Scientist: The target is a DUF1893 domain-containing protein from an Oscillospiraceae bacterium: MSVNLTKAREILAGGGFTFAAFNGETALTDDRRGVKPLLDILDRGETLRGFSAADKVVGKAAAFLYVLLDVNEIYADVISGHALSVLEEHNVHAEYSVLTEAVKNRAGTGFCPMETAVLGENVPESALEKIRAEIIELSRNKN

The starting nanobody, numbered sequentially along its chain, is: QVQLVESGGGLVQPGRSLRLSCAASGYDISENRVAWYRQAPGKQRELVASISSRGFTEYADSVKGRFTISRDNGKNTVYLQMNSLKPEDTAVYYCNVGVGRYWGQGTQVTVSS

Predicted starting complex, target first:
């Protein structure tokens, strides 16, 4: 485990964060669930090049966003097998504590809607379109 | 003041080749993902090819084996080599950086006998 990844994991563990990243100089943090932290970085026109990231939960959608953000490496508390495959295919080094088949919905009855939305995708740019569409759909279906 | 200038388009016969170039200024392509998209009349813009900062490439199924994306970091330029051109490749081709943030003006490719 690199020095930057070790630091990112310490930051993640030390706060109420869902996401932390470190490049040797700058630390980024976010406490929002899902892909919103990554999508916001992308929407600002920024990258994670040079950063090691630590994340609580990495599903396939987050994996595609990490690839598009050009992250150096990641650690996940929980990673889906689908996410791990995306990261490996794009040569992003991933470490994790727990490997799961897929990220589950809140009720535990099936896959998380975001995981389902990108399950058939293999191209990062195409997956991004599906991710944005699913974010809009989820905001409409508040309970 | 990011500028992307595409060049190399034209009218060619089926089976011929073209090489598109995208010269960038105000943006360092060596640190970023770069993509070629195309848009035919009446169709949505679609990804053709992308190349990551680390050199990993992606291609649309319709162009795999015929098109090659590459870059020359010393010239801050991205290329699309298009071989075995078909009429269905007729489109305006756009260079893109910043994952949809910055676009060139486009260069027309017309494949017709």

Colleague: All structures and outcomes here are computed predictions, not laboratory measurements.

Scientist: What does R54->S do in the binder's CDR2 loop?

Colleague: It is predicted to destabilize the complex. Arginine hydrogen-bonds to the backbone of target V71 and N91, which serine is probably too short to reach. The mutant has no reliable placement, so the starting design stays.

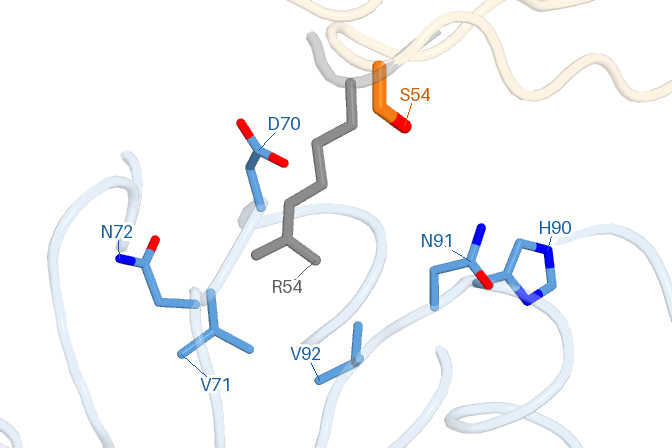
R54->S beside target V71 and N91, with the old side chain gray, the new one orange and target residues blue. Here and below, any dashes link polar atoms that lie close in one sampled model; the text follows the consensus of the predictions, so the two can differ.

Scientist: And R33->I + R101->V, in CDR1 and CDR3?

Colleague: That design is expected to be a weaker binder. R33 rests against target L68 and forms a salt bridge with E125, while R101 hydrogen-bonds to the target backbone at D43 and R44. Hydrophobic side chains cannot make those polar bonds, but the mutant's binding mode is uncertain and the two effects can't be separated.

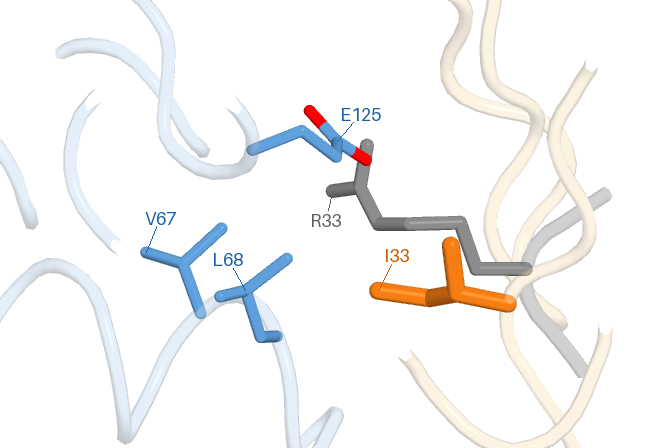
R33->I near target V67, L68 and E125.

Scientist: What about R54->Y?

Colleague: This is predicted to destabilize the complex too, and no dependable arrangement emerges. Tyrosine is large, yet presumably cannot reproduce arginine's bonds to the target backbone.

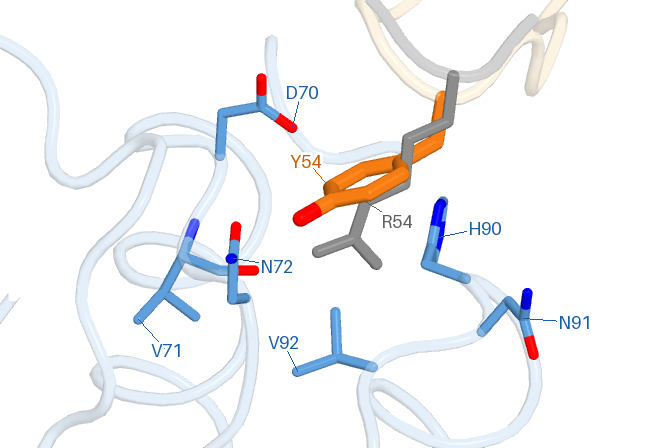
R54->Y laid onto the earlier design's pose, near target V71 and N91.

Scientist: How does R33->S fare alone?

Colleague: A weaker binder is expected, so the start remains the running best. The mutant can't be placed with confidence, plausibly because serine has neither the charge for target E125 nor the length to cover L68.

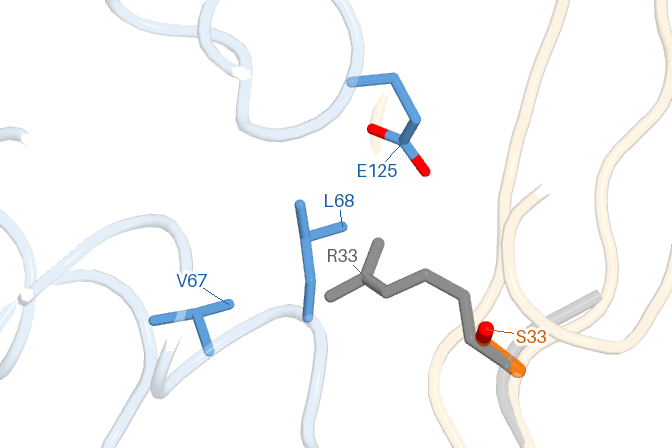
R33->S overlaid on the earlier pose, with target L68 and E125.

Scientist: What happens with F56->I in CDR2?

Colleague: It is predicted to stabilize the complex greatly and becomes the running best. Phenylalanine lies against target N91, whereas isoleucine only grazes E89, H90 and N91. A smaller hydrophobic group may fit more easily, though the contacts don't explain so large a gain.

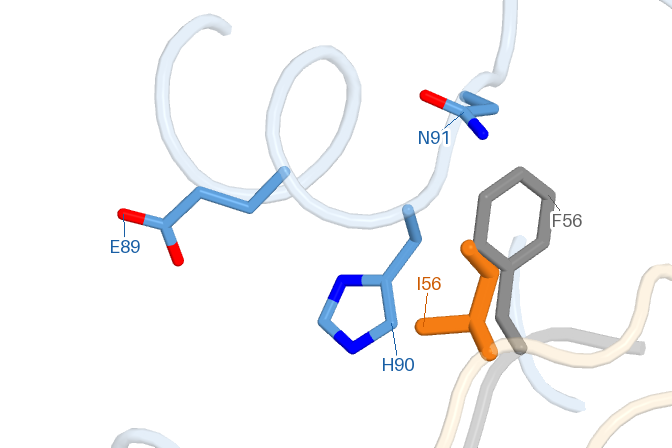
F56->I beside target E89, H90 and N91.

Scientist: Suppose we add E31->R + E58->S, in CDR1 and CDR2.

Colleague: The result is expected to be a much stronger binder, and both mutations carry forward. Binder position 31 keeps its backbone hydrogen bond to target R49, although arginine brings a like charge close. Serine 58 gives up glutamate's hydrogen bond to target H90 and only brushes H90, V123 and P124, while binder R101 loses contact with target G45. Removing negative charges may suit this fairly acidic site, but neither mutation can take the credit alone.

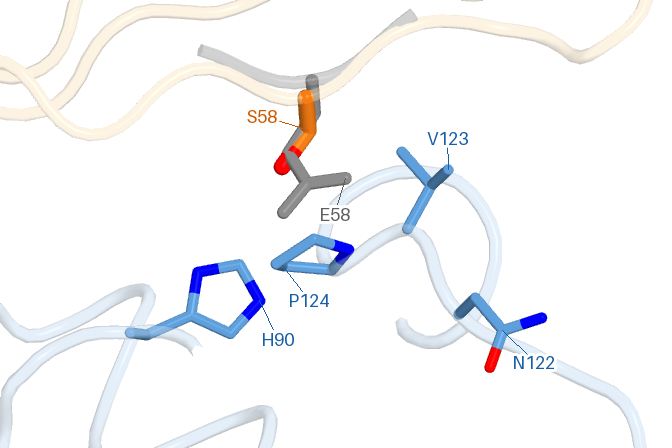
E58->S near target H90, V123 and P124.

Scientist: And S50->V, in CDR2?

Colleague: That is predicted to destabilize the complex, so serine stays. Its hydrogen bond to target E125 becomes a nonpolar contact, and binder Y37 loses its packing there. Binder R101 gains a bond to the backbone of target D43, apparently too little to offset depriving a carboxylate of its polar partner.

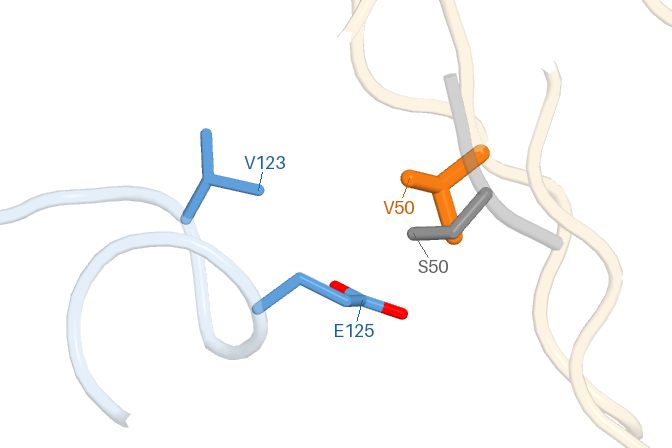
S50->V beside target V123 and E125.

Scientist: What does R31->G do?

Colleague: Predicted stability is about unchanged, and the running best keeps R31. Glycine hardly meets target R49, losing both the backbone hydrogen bond and the nearby like charge. Those effects may cancel, and the arginine side chain looks dispensable.

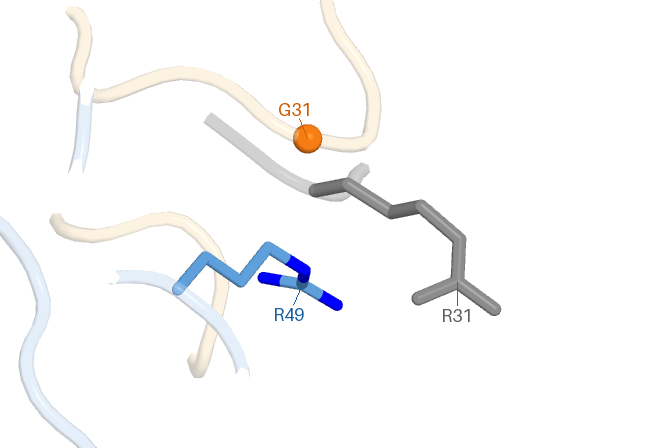
R31->G next to target R49.

Scientist: How about I56->E?

Colleague: It is expected to be a much weaker binder. Glutamate replaces isoleucine's light touch with packing and a hydrogen bond to target N91, and binder R101 regains target G45. However, it puts negative charge near target E89, and repulsion or the cost of shedding water may outweigh the added contacts.

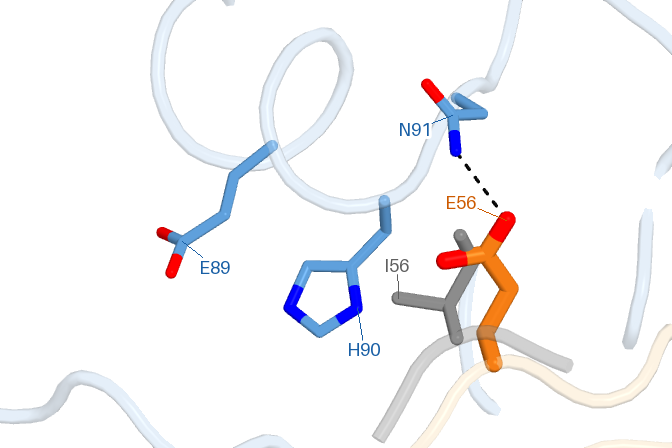
I56->E among target E89, H90 and N91.

Scientist: And N32->E, in CDR1?

Colleague: This mutation is predicted to stabilize the complex and joins the running best. Both residues make only marginal contact with target R49. Longer-range attraction between glutamate and that arginine could help, but no new bond shows it.

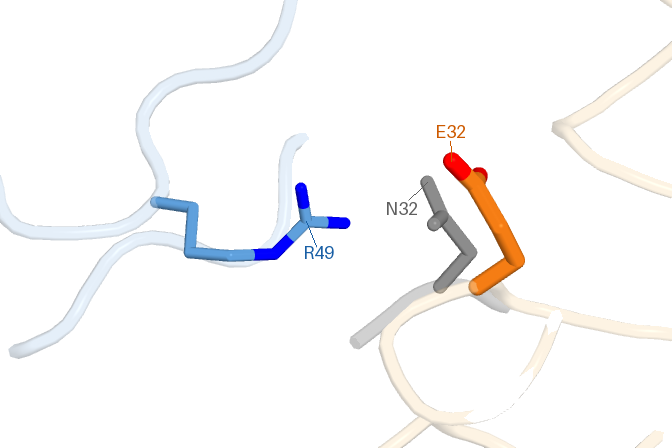
N32->E next to target R49.

Scientist: What comes of R33->N + R54->Q?

Colleague: Together they are predicted to destabilize the complex severely, leaving no trustworthy placement. In the running best, R33 forms a salt bridge with target E125, and R54 forms one with target D70 besides its backbone bonds. Shorter, neutral amides cannot supply those charge pairs, which is the likely cost.

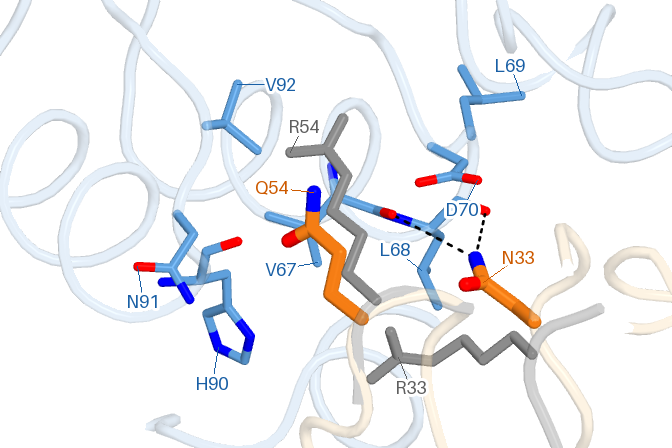
R33->N + R54->Q with target L68, D70 and N91.

Scientist: What about E32->Q + S58->L?

Colleague: A much weaker binder is expected. Position 32 drifts from target R49 to skim T47, and leucine 58 presses on target H90 and P124 where serine meets V123. Binder R31 and R54 lose hydrogen bonds to target R49 and N91 respectively, and binder L47 leaves target V123. Leucine's bulk may shift the interface, though the lost charge at 32 could also matter.

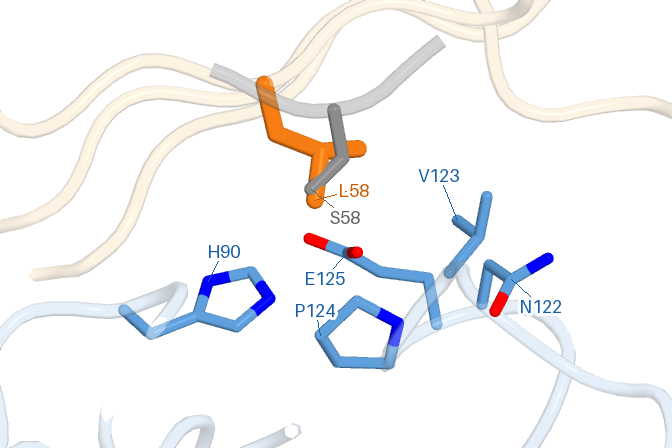
S58->L near target H90, V123 and P124.

Scientist: How does R33->K compare?

Colleague: It is predicted to destabilize the complex sharply, and its binding geometry is unresolved. Arginine lies against target L68 and P124 while pairing with E125. Lysine keeps the charge, so arginine's reach and flat, hydrogen-bonding guanidinium group probably matter as well.

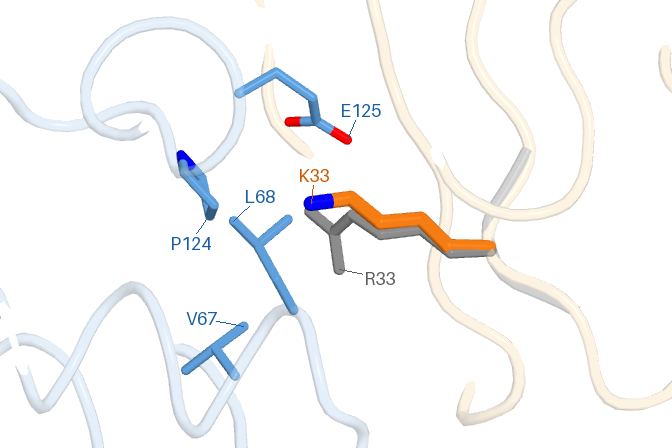
R33->K laid onto the earlier pose, near target L68, P124 and E125.

Scientist: And R33->Y?

Colleague: Again the design is expected to be a far weaker binder, with no convincing fit. A ring might cover target L68 and P124, but it cannot form the salt bridge with E125.

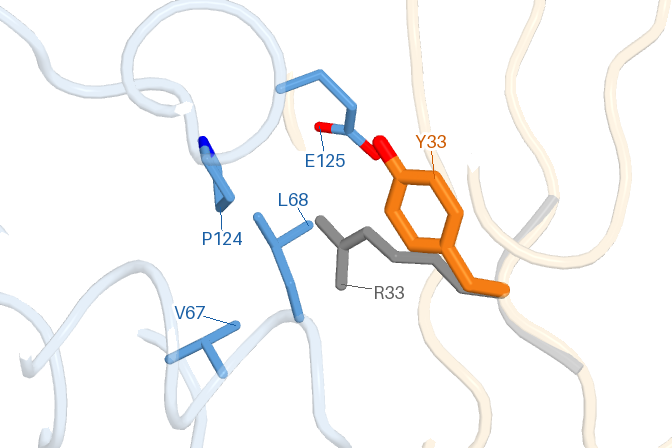
R33->Y overlaid on the earlier pose, with target L68, P124 and E125.

Scientist: What does A35->R do at the end of CDR1?

Colleague: It is predicted to destabilize the complex greatly. Alanine just reaches target E125, which binder R33, Y37, L47 and S50 already surround. Arginine may crowd them despite its complementary charge, although there is no reliable structure to confirm that.

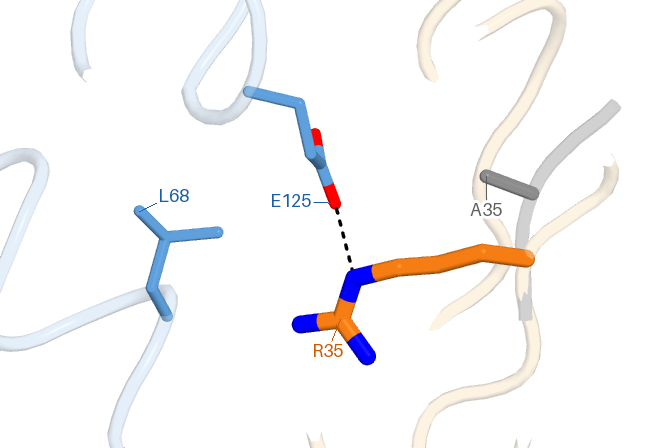
A35->R beside target L68 and E125.

Scientist: How about V99->H in CDR3?

Colleague: That should be a much weaker binder, according to the prediction. Histidine keeps valine's packing against target L42 and L68 and adds a hydrogen bond to the L68 backbone. However, binder Y37 loses target E125, and binder R54 loses its bond to target N91. A larger, polar ring on this hydrophobic patch may nudge the nanobody out of position.

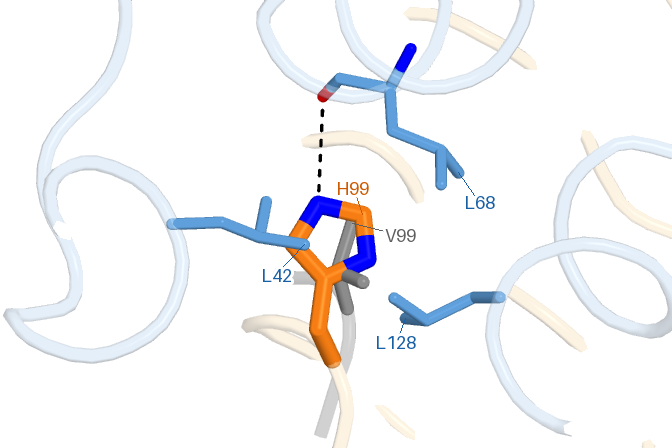
V99->H among target L42, L68 and L128.

Scientist: And A35->P + S58->R?

Colleague: The pair is predicted to destabilize the complex heavily, and where it would sit is unclear. The small originals lie by target E125 and V123 respectively. Proline could distort the binder's strand and arginine could be too bulky, but their effects aren't isolated.

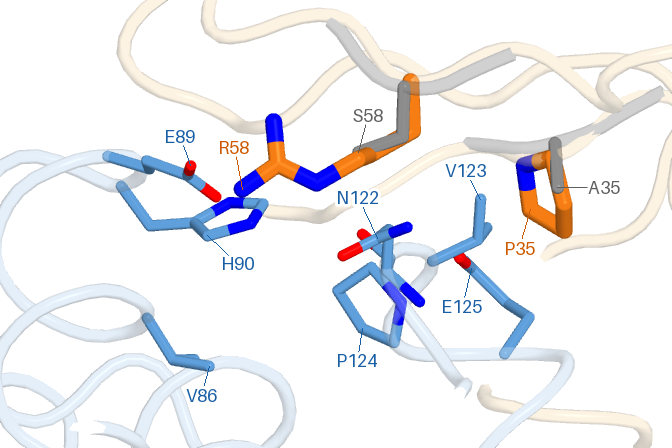
A35->P + S58->R laid onto the earlier pose, near target H90, V123 and E125.

Scientist: Which design is best overall?

Colleague: The one carrying E31->R + N32->E + F56->I + E58->S, expected to be a much stronger binder than the start: QVQLVESGGGLVQPGRSLRLSCAASGYDISRERVAWYRQAPGKQRELVASISSRGITSYADSVKGRFTISRDNGKNTVYLQMNSLKPEDTAVYYCNVGVGRYWGQGTQVTVSS

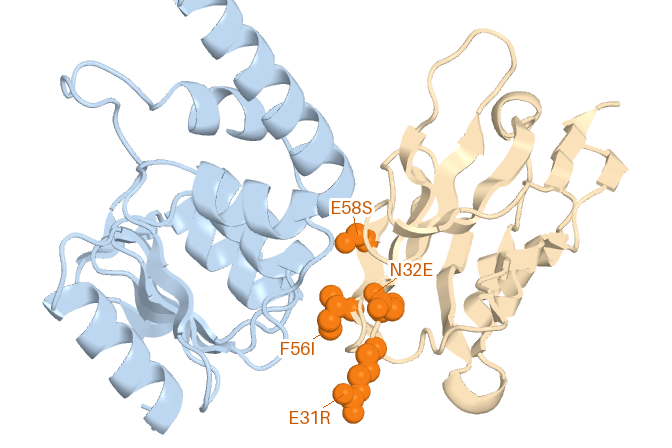
The final complex, with the target pale blue, the binder pale orange and side chains that differ from the start as orange spheres.

Scientist: So what does this target want from a binder?

Colleague: The predictions favor two arginine anchors: binder R33 against target E125, L68 and P124, and binder R54 against target D70 and the backbone of V71 and N91. Every design replacing either is expected to be weaker, even with lysine at 33.

Around them, the favored design has small hydrogen-bond donors, S50 for target E125 and S53 for target D70, with framework Y37 and L47 packed against E125. Of those four, only S50 is tested by mutation. Binder position 99 appears to want a compact hydrophobic side chain for target L42 and L68.

The predictions also favor isoleucine at binder position 56, glutamate at 32 and, less certainly, a small residue at 58, which only changes alongside other mutations. Position 31 accepts arginine or glycine. They disfavor glutamate at 56, valine at 50 and added bulk at 35 or 99, and an extra hydrogen bond does not seem to rescue a side chain whose size or charge fits poorly.